User: How can a small helical protein grip a surface that mixes charged arginines with exposed hydrophobic side chains and backbone groups? The target is an RES domain-containing protein from Oxalobacteraceae, and the binder has 90 residues.

Target sequence: MTATVWRIAVEAPTYAANDLSGTGASLTGGRWNSIGTPLIYCATNIALATLETVQYTRIGRLPYNRYLVRIDIPDAVWAACQVLAPLPGGWDAVPAGLTSMAAGDAWVASGTSALLRVPSVMVPDEDNVLINPQHPDTAAITATTVKRWLYDPRFFKR

Starting binder: NEEAREEMKELVEKIKEKLLEEGVPRSDVRDLIEELYFEMRGGDGQGGMDSEEIKEEALEELEEEEDEPSDMDDDEAYELFVEIFREVMQ

Structure prediction before any mutation:
């Protein structure tokens, strides 16, 4: 039996949508990681993943390099998932601040779990799940590209 | 690390320069640079504070220059952006 988390991912010439190396986040940094620290950001459900992606489309057209990725986590790996507590002050800043970035970097460096649950800034009562690509247990996690993700055009209408 | 940060800075500048060379209006370039992190990593598409500095520096430079009149629509600008992104990421 497995737990399932989701991402709406992109593909580039050098990595597929179902990549679990954390290369994309390593290039950009993120709320929970600095540039150079590989990390994978997932949502606990498809609706949350979708909502998190639509807020940042600034040009007035539907994006097309998007894929729905299912991430299957063995029960033993999921049972070892850590929850970030207490949350660092300023974790929900917009734009993202240093305290959440430092917390994520510290977790990755610690190697204490493959998974960390953190709140979604968009829907704080729900979680994002972070995957440490360098943790040995991550090898048992599988990522499957399910389909090209086509947004309902009504997300972008007024 | 400093090497990774410099590589990101060069990537952002290269994408910005290529968009401008293709005639993409500066207002669209601003929007596309804002969207760049999603195109690089997926998920919520937000960069971290360290990469936000790089992005804001690139965007500040654009605010200092005047935009030329253009008839390029948003679909055309986005298609060019995707082509340039994939070229640069090779």
């Amino acid at each position: 039996m497995t737990a399932t988390v989701w991402r709406i991912a992109v593909e580039a010439p050098t990595y597929a949508a179902n990549d679990l190396s954390g290369t994309g986040a390593s290039l950009t940094g993120g709320r929970w990681n600095s540039i150079g620290t590989p990390l994978i950001y997932c949502a606990t459900n498809i609706a949350l993943a979708t909502l998190e992606t639509v807020q940042y489309t600034r040009i007035g057209r539907l994006p097309y390099n998007r894929y729905l990725v299912r991430i299957d986590i063995p029960d033993a790996v999921w049972a070892a998932c850590q929850v970030l507590a207490p949350l660092p002050g300023g974790w929900d800043a917009v734009p993202a601040g240093l305290t959440s970035m430092a917390a994520g970097d510290a977790w990755v460096a610690s190697g204490t779990s493959a998974l960390l649950r953190v709140p979604s800034v968009m829907v704080p009562d729900e979680d994002n799940v972070l995957i440490n690509p360098q943790h040995p247990d991550t090898a048992a996690i599988t990522a499957t590209t399910v389909k090209r993700w086509l947004y309902d055009p009504r997300f972008f209408k007024r | 690390n400093e090497e990774a940060r410099e590589e990101m800075k060069e990537l952002v500048e290269k994408i910005k320069e290529k968009l401008l060379e293709e005639g993409v209006p500066r207002s669209d370039v601003r929007d596309l640079i804002e969207e760049l992190y999603f195109e690089m990593r997926g998920g919520d598409g937000q960069g971290g504070m360290d990469s936000e500095e790089i992005k804001e520096e690139a965007l500040e430079e654009l605010e200092e220059e005047e935009d030329e009149p253009s008839d390029m629509d948003d679909d055309e600008a986005y298609e060019l952006f995707v082509e340039i992104f994939r070229e640069v990421m090779q």

Model: It has to cover greasy patches while finding partners for any polar groups it takes away from water. All structures and binding effects here are computed by a model, not measured.

User: Binder F38, in helix 2, rests against target T53 and R66. How does F38->V affect the favourability of binding?

Model: It is predicted to go down, so F38 stays. Valine only grazes target V10 and R66, and binder R41 loses its packing against target G24 and Y41. Valine is probably too short to fill the ring's space.

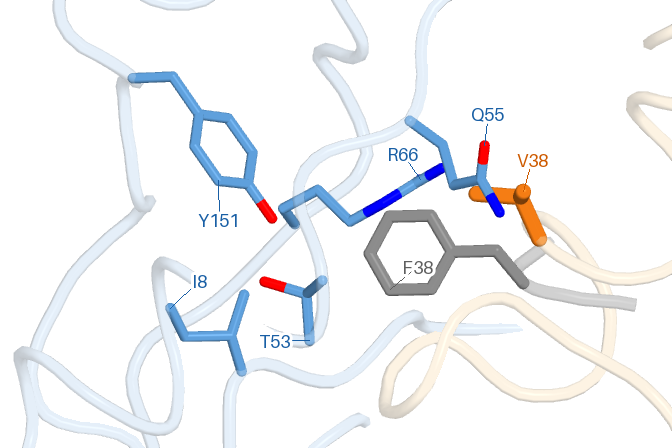
F38->V, with the old side chain gray, the new one orange and target residues, including T53 and R66, blue. Throughout, dashed lines are the polar contacts of just the one model drawn; the text goes by what most predictions agree on, which may be fewer bonds.

User: Binder M40, in helix 2, touches target L27 and T28 and makes a backbone hydrogen bond to Y15. If we make M40->L, do we lose affinity?

Model: No, we gain predicted affinity, and this becomes the best design so far. Leucine keeps the links to target Y15 and T28 but drops L27. The contacts don't explain the gain, though a less flexible side chain may cost less to immobilise.

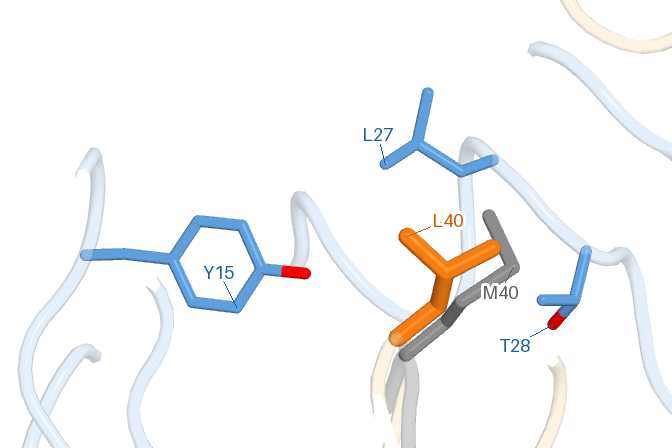
M40->L beside target Y15, L27 and T28.

User: Binder D74, in helix 4, just brushes target I59. Does D74->E weaken or strengthen binding?

Model: Neither; modelled binding is steady, and D74 stays. Glutamate keeps the charge and finds no lasting partner on the target, which may be why it matters little.

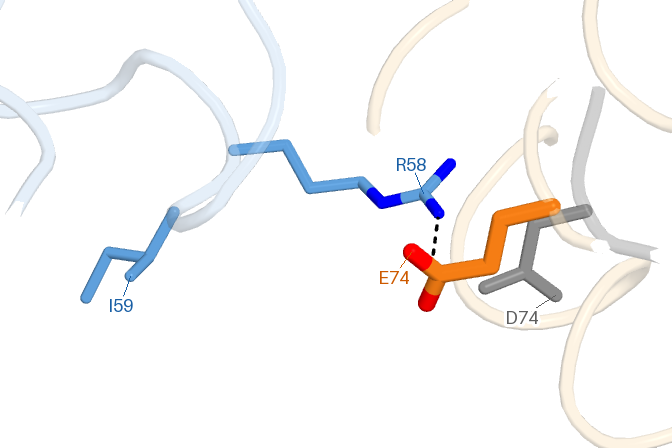
D74->E with target R58 and I59.

User: Binder D31, in helix 2, lightly touches target R58 and I59. Tell me whether the D31->Y mutant gains or loses affinity.

Model: It loses a great deal of predicted affinity and is dropped. Tyrosine lies against target I59 and R61, but among other shifts, binder E39 loses its salt bridge to target R66. The new packing probably cannot repay that loss and the removal of an acid near arginines.

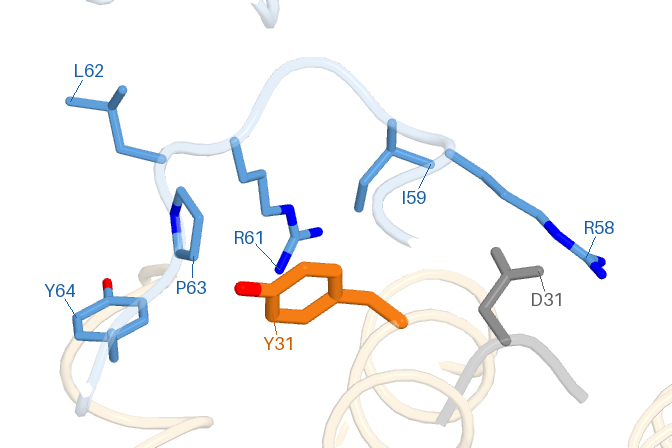
D31->Y with target R58, I59, R61 and Y64.

User: Binder M89, in helix 4, sits against target P13. Relative to the best design so far, would M89->A be expected to raise or lower binding?

Model: Lower it, most likely, and by a large predicted margin, so M89 stays. Alanine still touches target P13, leaving the drop unexplained by the contacts.

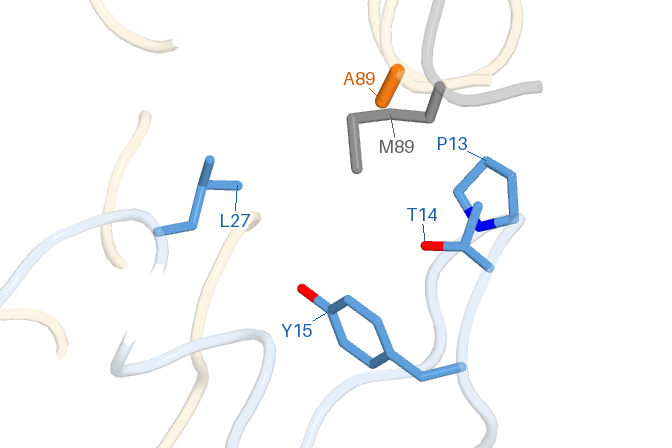
M89->A near target P13, T14 and Y15.

User: Binder A4 in helix 1 touches target I35, binder L40 contacts target Y15 and T28, and binder loop residue G47 skims target T28, G29 and G30. For binding, is the mutant with A4->L, L40->I and G47->K an improvement or a regression?

Model: A predicted regression, so none is kept. L4 still touches target I35, and K47 gains packing and a backbone hydrogen bond with target Y56. I40 touches target L27 and T28 but loses the Y15 bond, while binder R41 loses its bond to target R7. Those losses may matter, but no single change can be blamed.

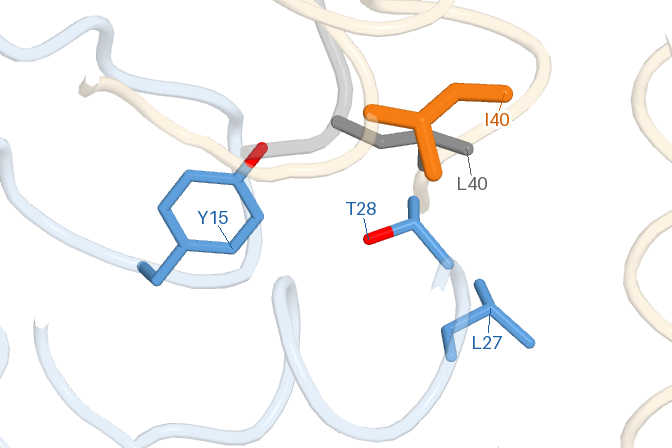
L40->I beside target Y15, L27 and T28.

User: Binder S51, in helix 3, hydrogen-bonds to the backbone of target T28. How does S51->Q affect the favourability of binding?

Model: It goes down sharply in the prediction, so S51 stays. Glutamine loses that bond and hardly reaches target T28 and G29, while backbone bonds rearrange around the binder's nearby loop. Serine's short reach probably suits this close approach.

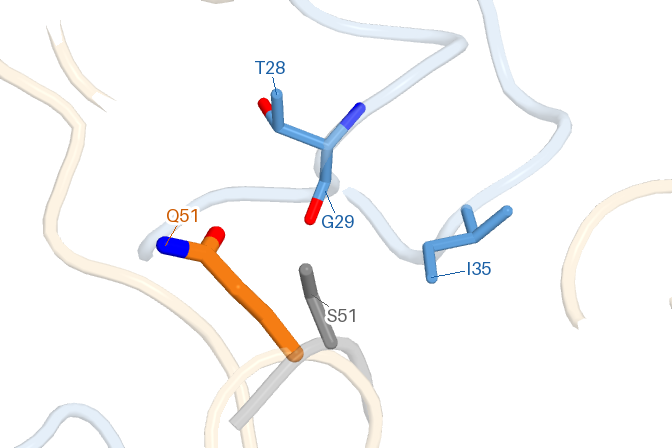
S51->Q with target T28, G29 and I35.

User: Binder Y37, in helix 2, leans on target T28, while binder loop residues Q46 and G47 only skim the area around target G29 and G30. If we make Y37->I, Q46->E and G47->P, do we lose affinity?

Model: No, predicted affinity rises, and all three join L40 in the best design so far. E46 forms a salt bridge and a backbone-to-backbone hydrogen bond with target R31. Both E46 and P47 press against target Y56, while I37 only grazes target T28. Charge pairing and a stiffer loop plausibly outweigh losses such as binder L40's bond to target Y15, but the credit belongs to the set.

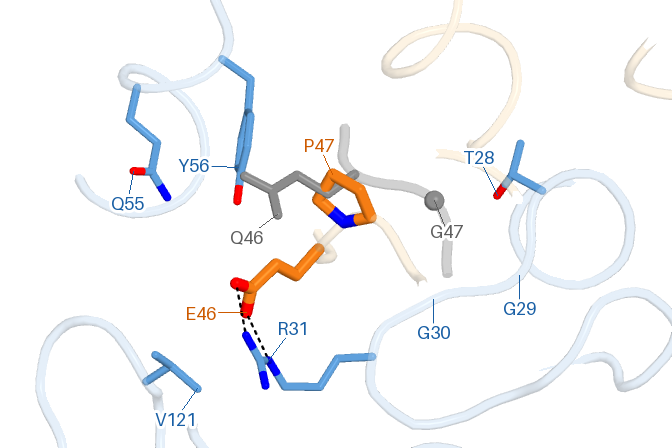
Q46->E and G47->P with target G29, G30, R31 and Y56.

User: Binder A4 now brushes target L27 and I35, binder M49 in helix 3 touches target L98, and binder D74 has no stable contact. Do A4->L, M49->V and D74->E together weaken or strengthen binding?

Model: Neither; computed binding holds, and they are not adopted. L4 meets target I35, V49 target G97 and L98, and E74 target G60. Binder E7 and L11 let go of target L27, so gains and losses may cancel.

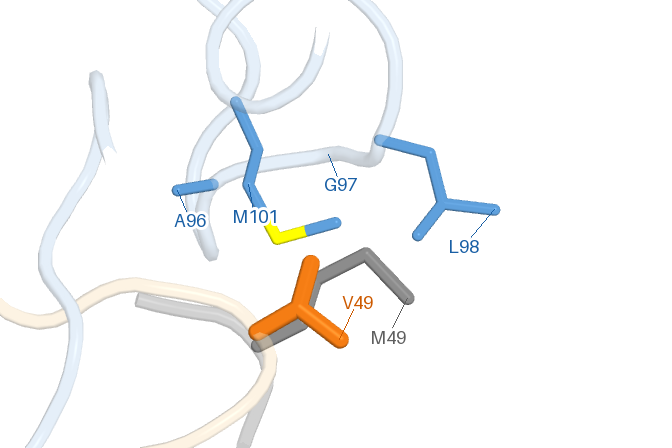
M49->V with target A96, G97, L98 and M101.

User: In binder helix 2, L32 touches target I59, and R41 touches target T28 and bonds backbone to backbone with target A25. Binder E79, in helix 4, hydrogen-bonds to target Y64. Tell me whether the mutant with L32->F, R41->E and E79->H gains or loses affinity.

Model: It loses predicted affinity heavily and is discarded. The binder shifts on the target. F32 still meets target I59, but E41 makes only glancing contacts and H79 has no steady partner. Losing both polar anchors is a plausible cause, though the changes are not separated.

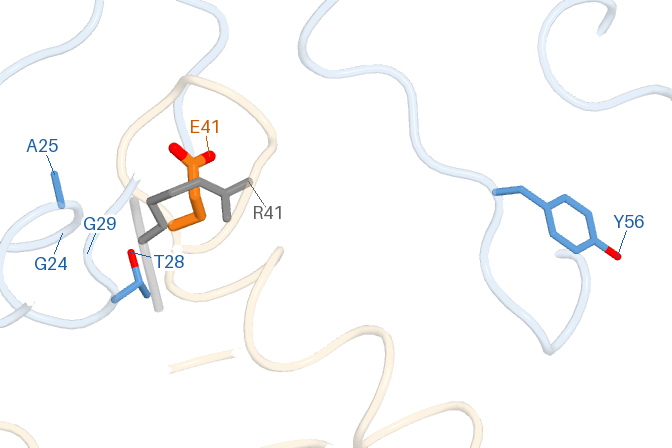
R41->E near target G24, A25 and T28.

User: Binder M49 lies against target L98. Would M49->V alone be expected to raise or lower binding?

Model: Neither; it is expected to leave binding about unchanged, so M49 remains. Valine covers target G97 and L98, suggesting that a smaller hydrophobic side chain serves equally well.

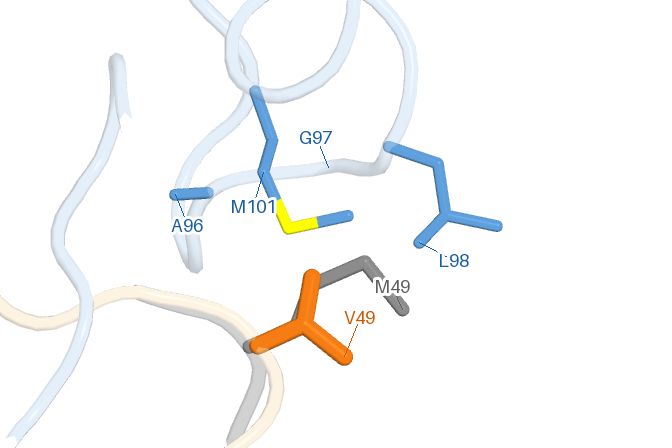
M49->V beside target G97 and L98.

User: Binder F38 touches target V10, T53 and R66. Its helix neighbour E39 bonds to target Y15, N65 and R66, and binder R41 to target A25. For binding, is the mutant with F38->N, E39->I and R41->Y an improvement or a regression?

Model: A large predicted regression, and it is not kept. No reliable bound arrangement emerges, so new contacts cannot be described. Removing a ring and a salt bridge while also replacing R41 probably disrupts the centre of the interface.

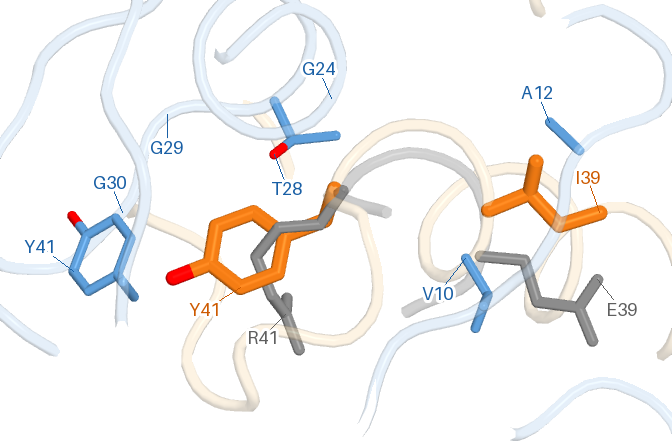
R41->Y and E39->I with target V10, G24, T28 and Y41.

User: In the best design so far, binder D74 has no persistent target contact. How does D74->E alone affect the favourability of binding in this setting?

Model: It is essentially unaffected in the prediction, so D74 stays. Glutamate reaches target G60 and hydrogen-bonds to its backbone, but binder D44 loses a bond to target R7. The new bond may simply replace one to water.

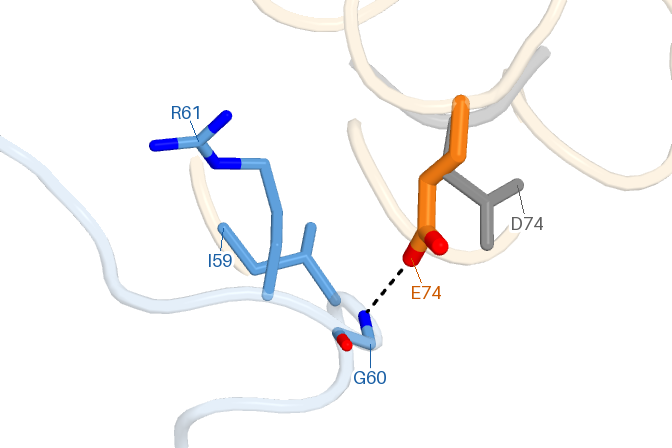
D74->E with target I59, G60 and R61.

User: Binder E35, in helix 2, forms a salt bridge with target R66. If we make E35->G, do we lose affinity?

Model: Yes, predicted affinity falls, and E35 is retained. Glycine scarcely contacts target Y56, the bridge is gone, and binder E39 loses its hold on target N65. The missing charge probably hurts, and glycine may also loosen the helix.

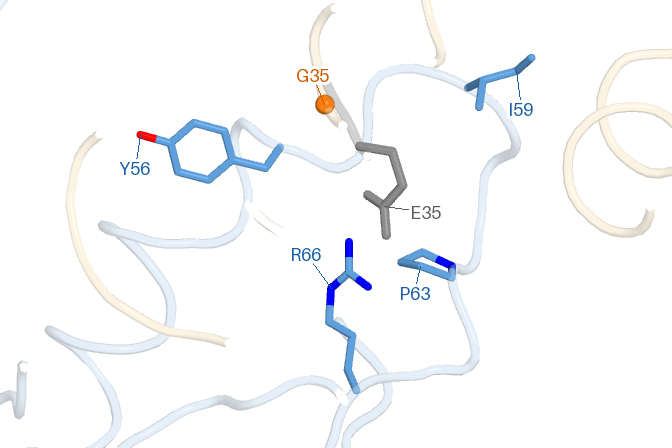
E35->G with target Y56, I59, P63 and R66.

User: Binder M8, in helix 1, touches target L27 and T28. In binder helix 4, E79 bonds to target Y64, and R86 rests on target P13. Do M8->N, E79->W and R86->L weaken or strengthen binding?

Model: They weaken modelled binding greatly and are left out. N8 bonds to the backbone of target L27 but leaves T28. W79 touches target Y64 without the hydrogen bond, and L86 still meets target P13. Lost hydrophobic cover and the missing bond may contribute, but each change's share is unknown.

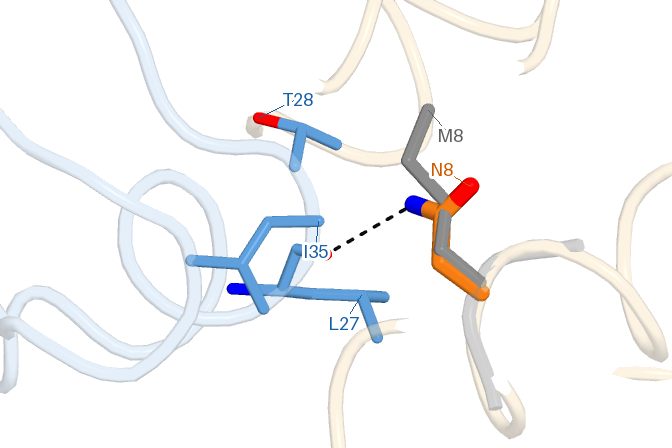
M8->N beside target L27, T28 and I35.

User: Which design is best overall, and what does this target want from a binder?

Model: The best carries M40->L, Y37->I, Q46->E and G47->P, and is predicted to bind far better than the start, with a confidently modelled interface.

Final binder: NEEAREEMKELVEKIKEKLLEEGVPRSDVRDLIEELIFELRGGDGEPGMDSEEIKEEALEELEEEEDEPSDMDDDEAYELFVEIFREVMQ

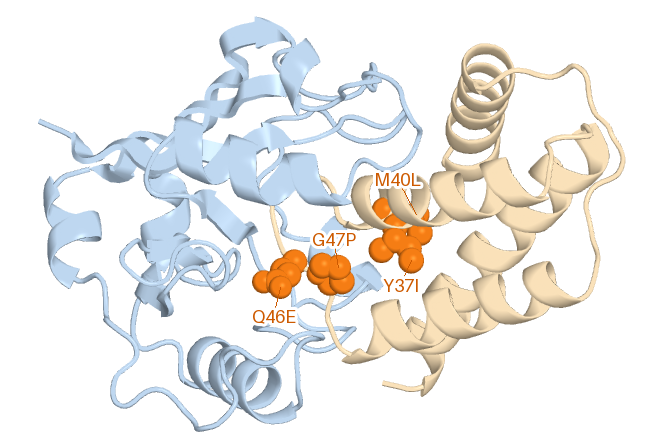
The whole final complex, with the target pale blue, the binder pale orange and side chains that differ from the start as orange spheres.

The predictions favor acids facing the target's arginines: binder E35 and E39 at target R66, binder E46 at target R31, and binder D75 at target R61. They favor hydrophobic packing alongside, with a ring at binder position 38, leucine over methionine at 40, and binder Y78 against target I59, P63 and Y64. In the binder's loop, G42 and D44 pair with the target's backbone, and E46 and P47 are favored as a set with I37.

Binder position 49 tolerates valine and 74 either acid, whereas the predictions favor keeping aspartate at 31, a small hydrogen-bonding serine at 51 and methionine at 89. They argue against shrinking F38 or M89, putting glycine at 35, adding bulk at 31 or 51, and combined changes that strip polar anchors from 39, 41 or 79.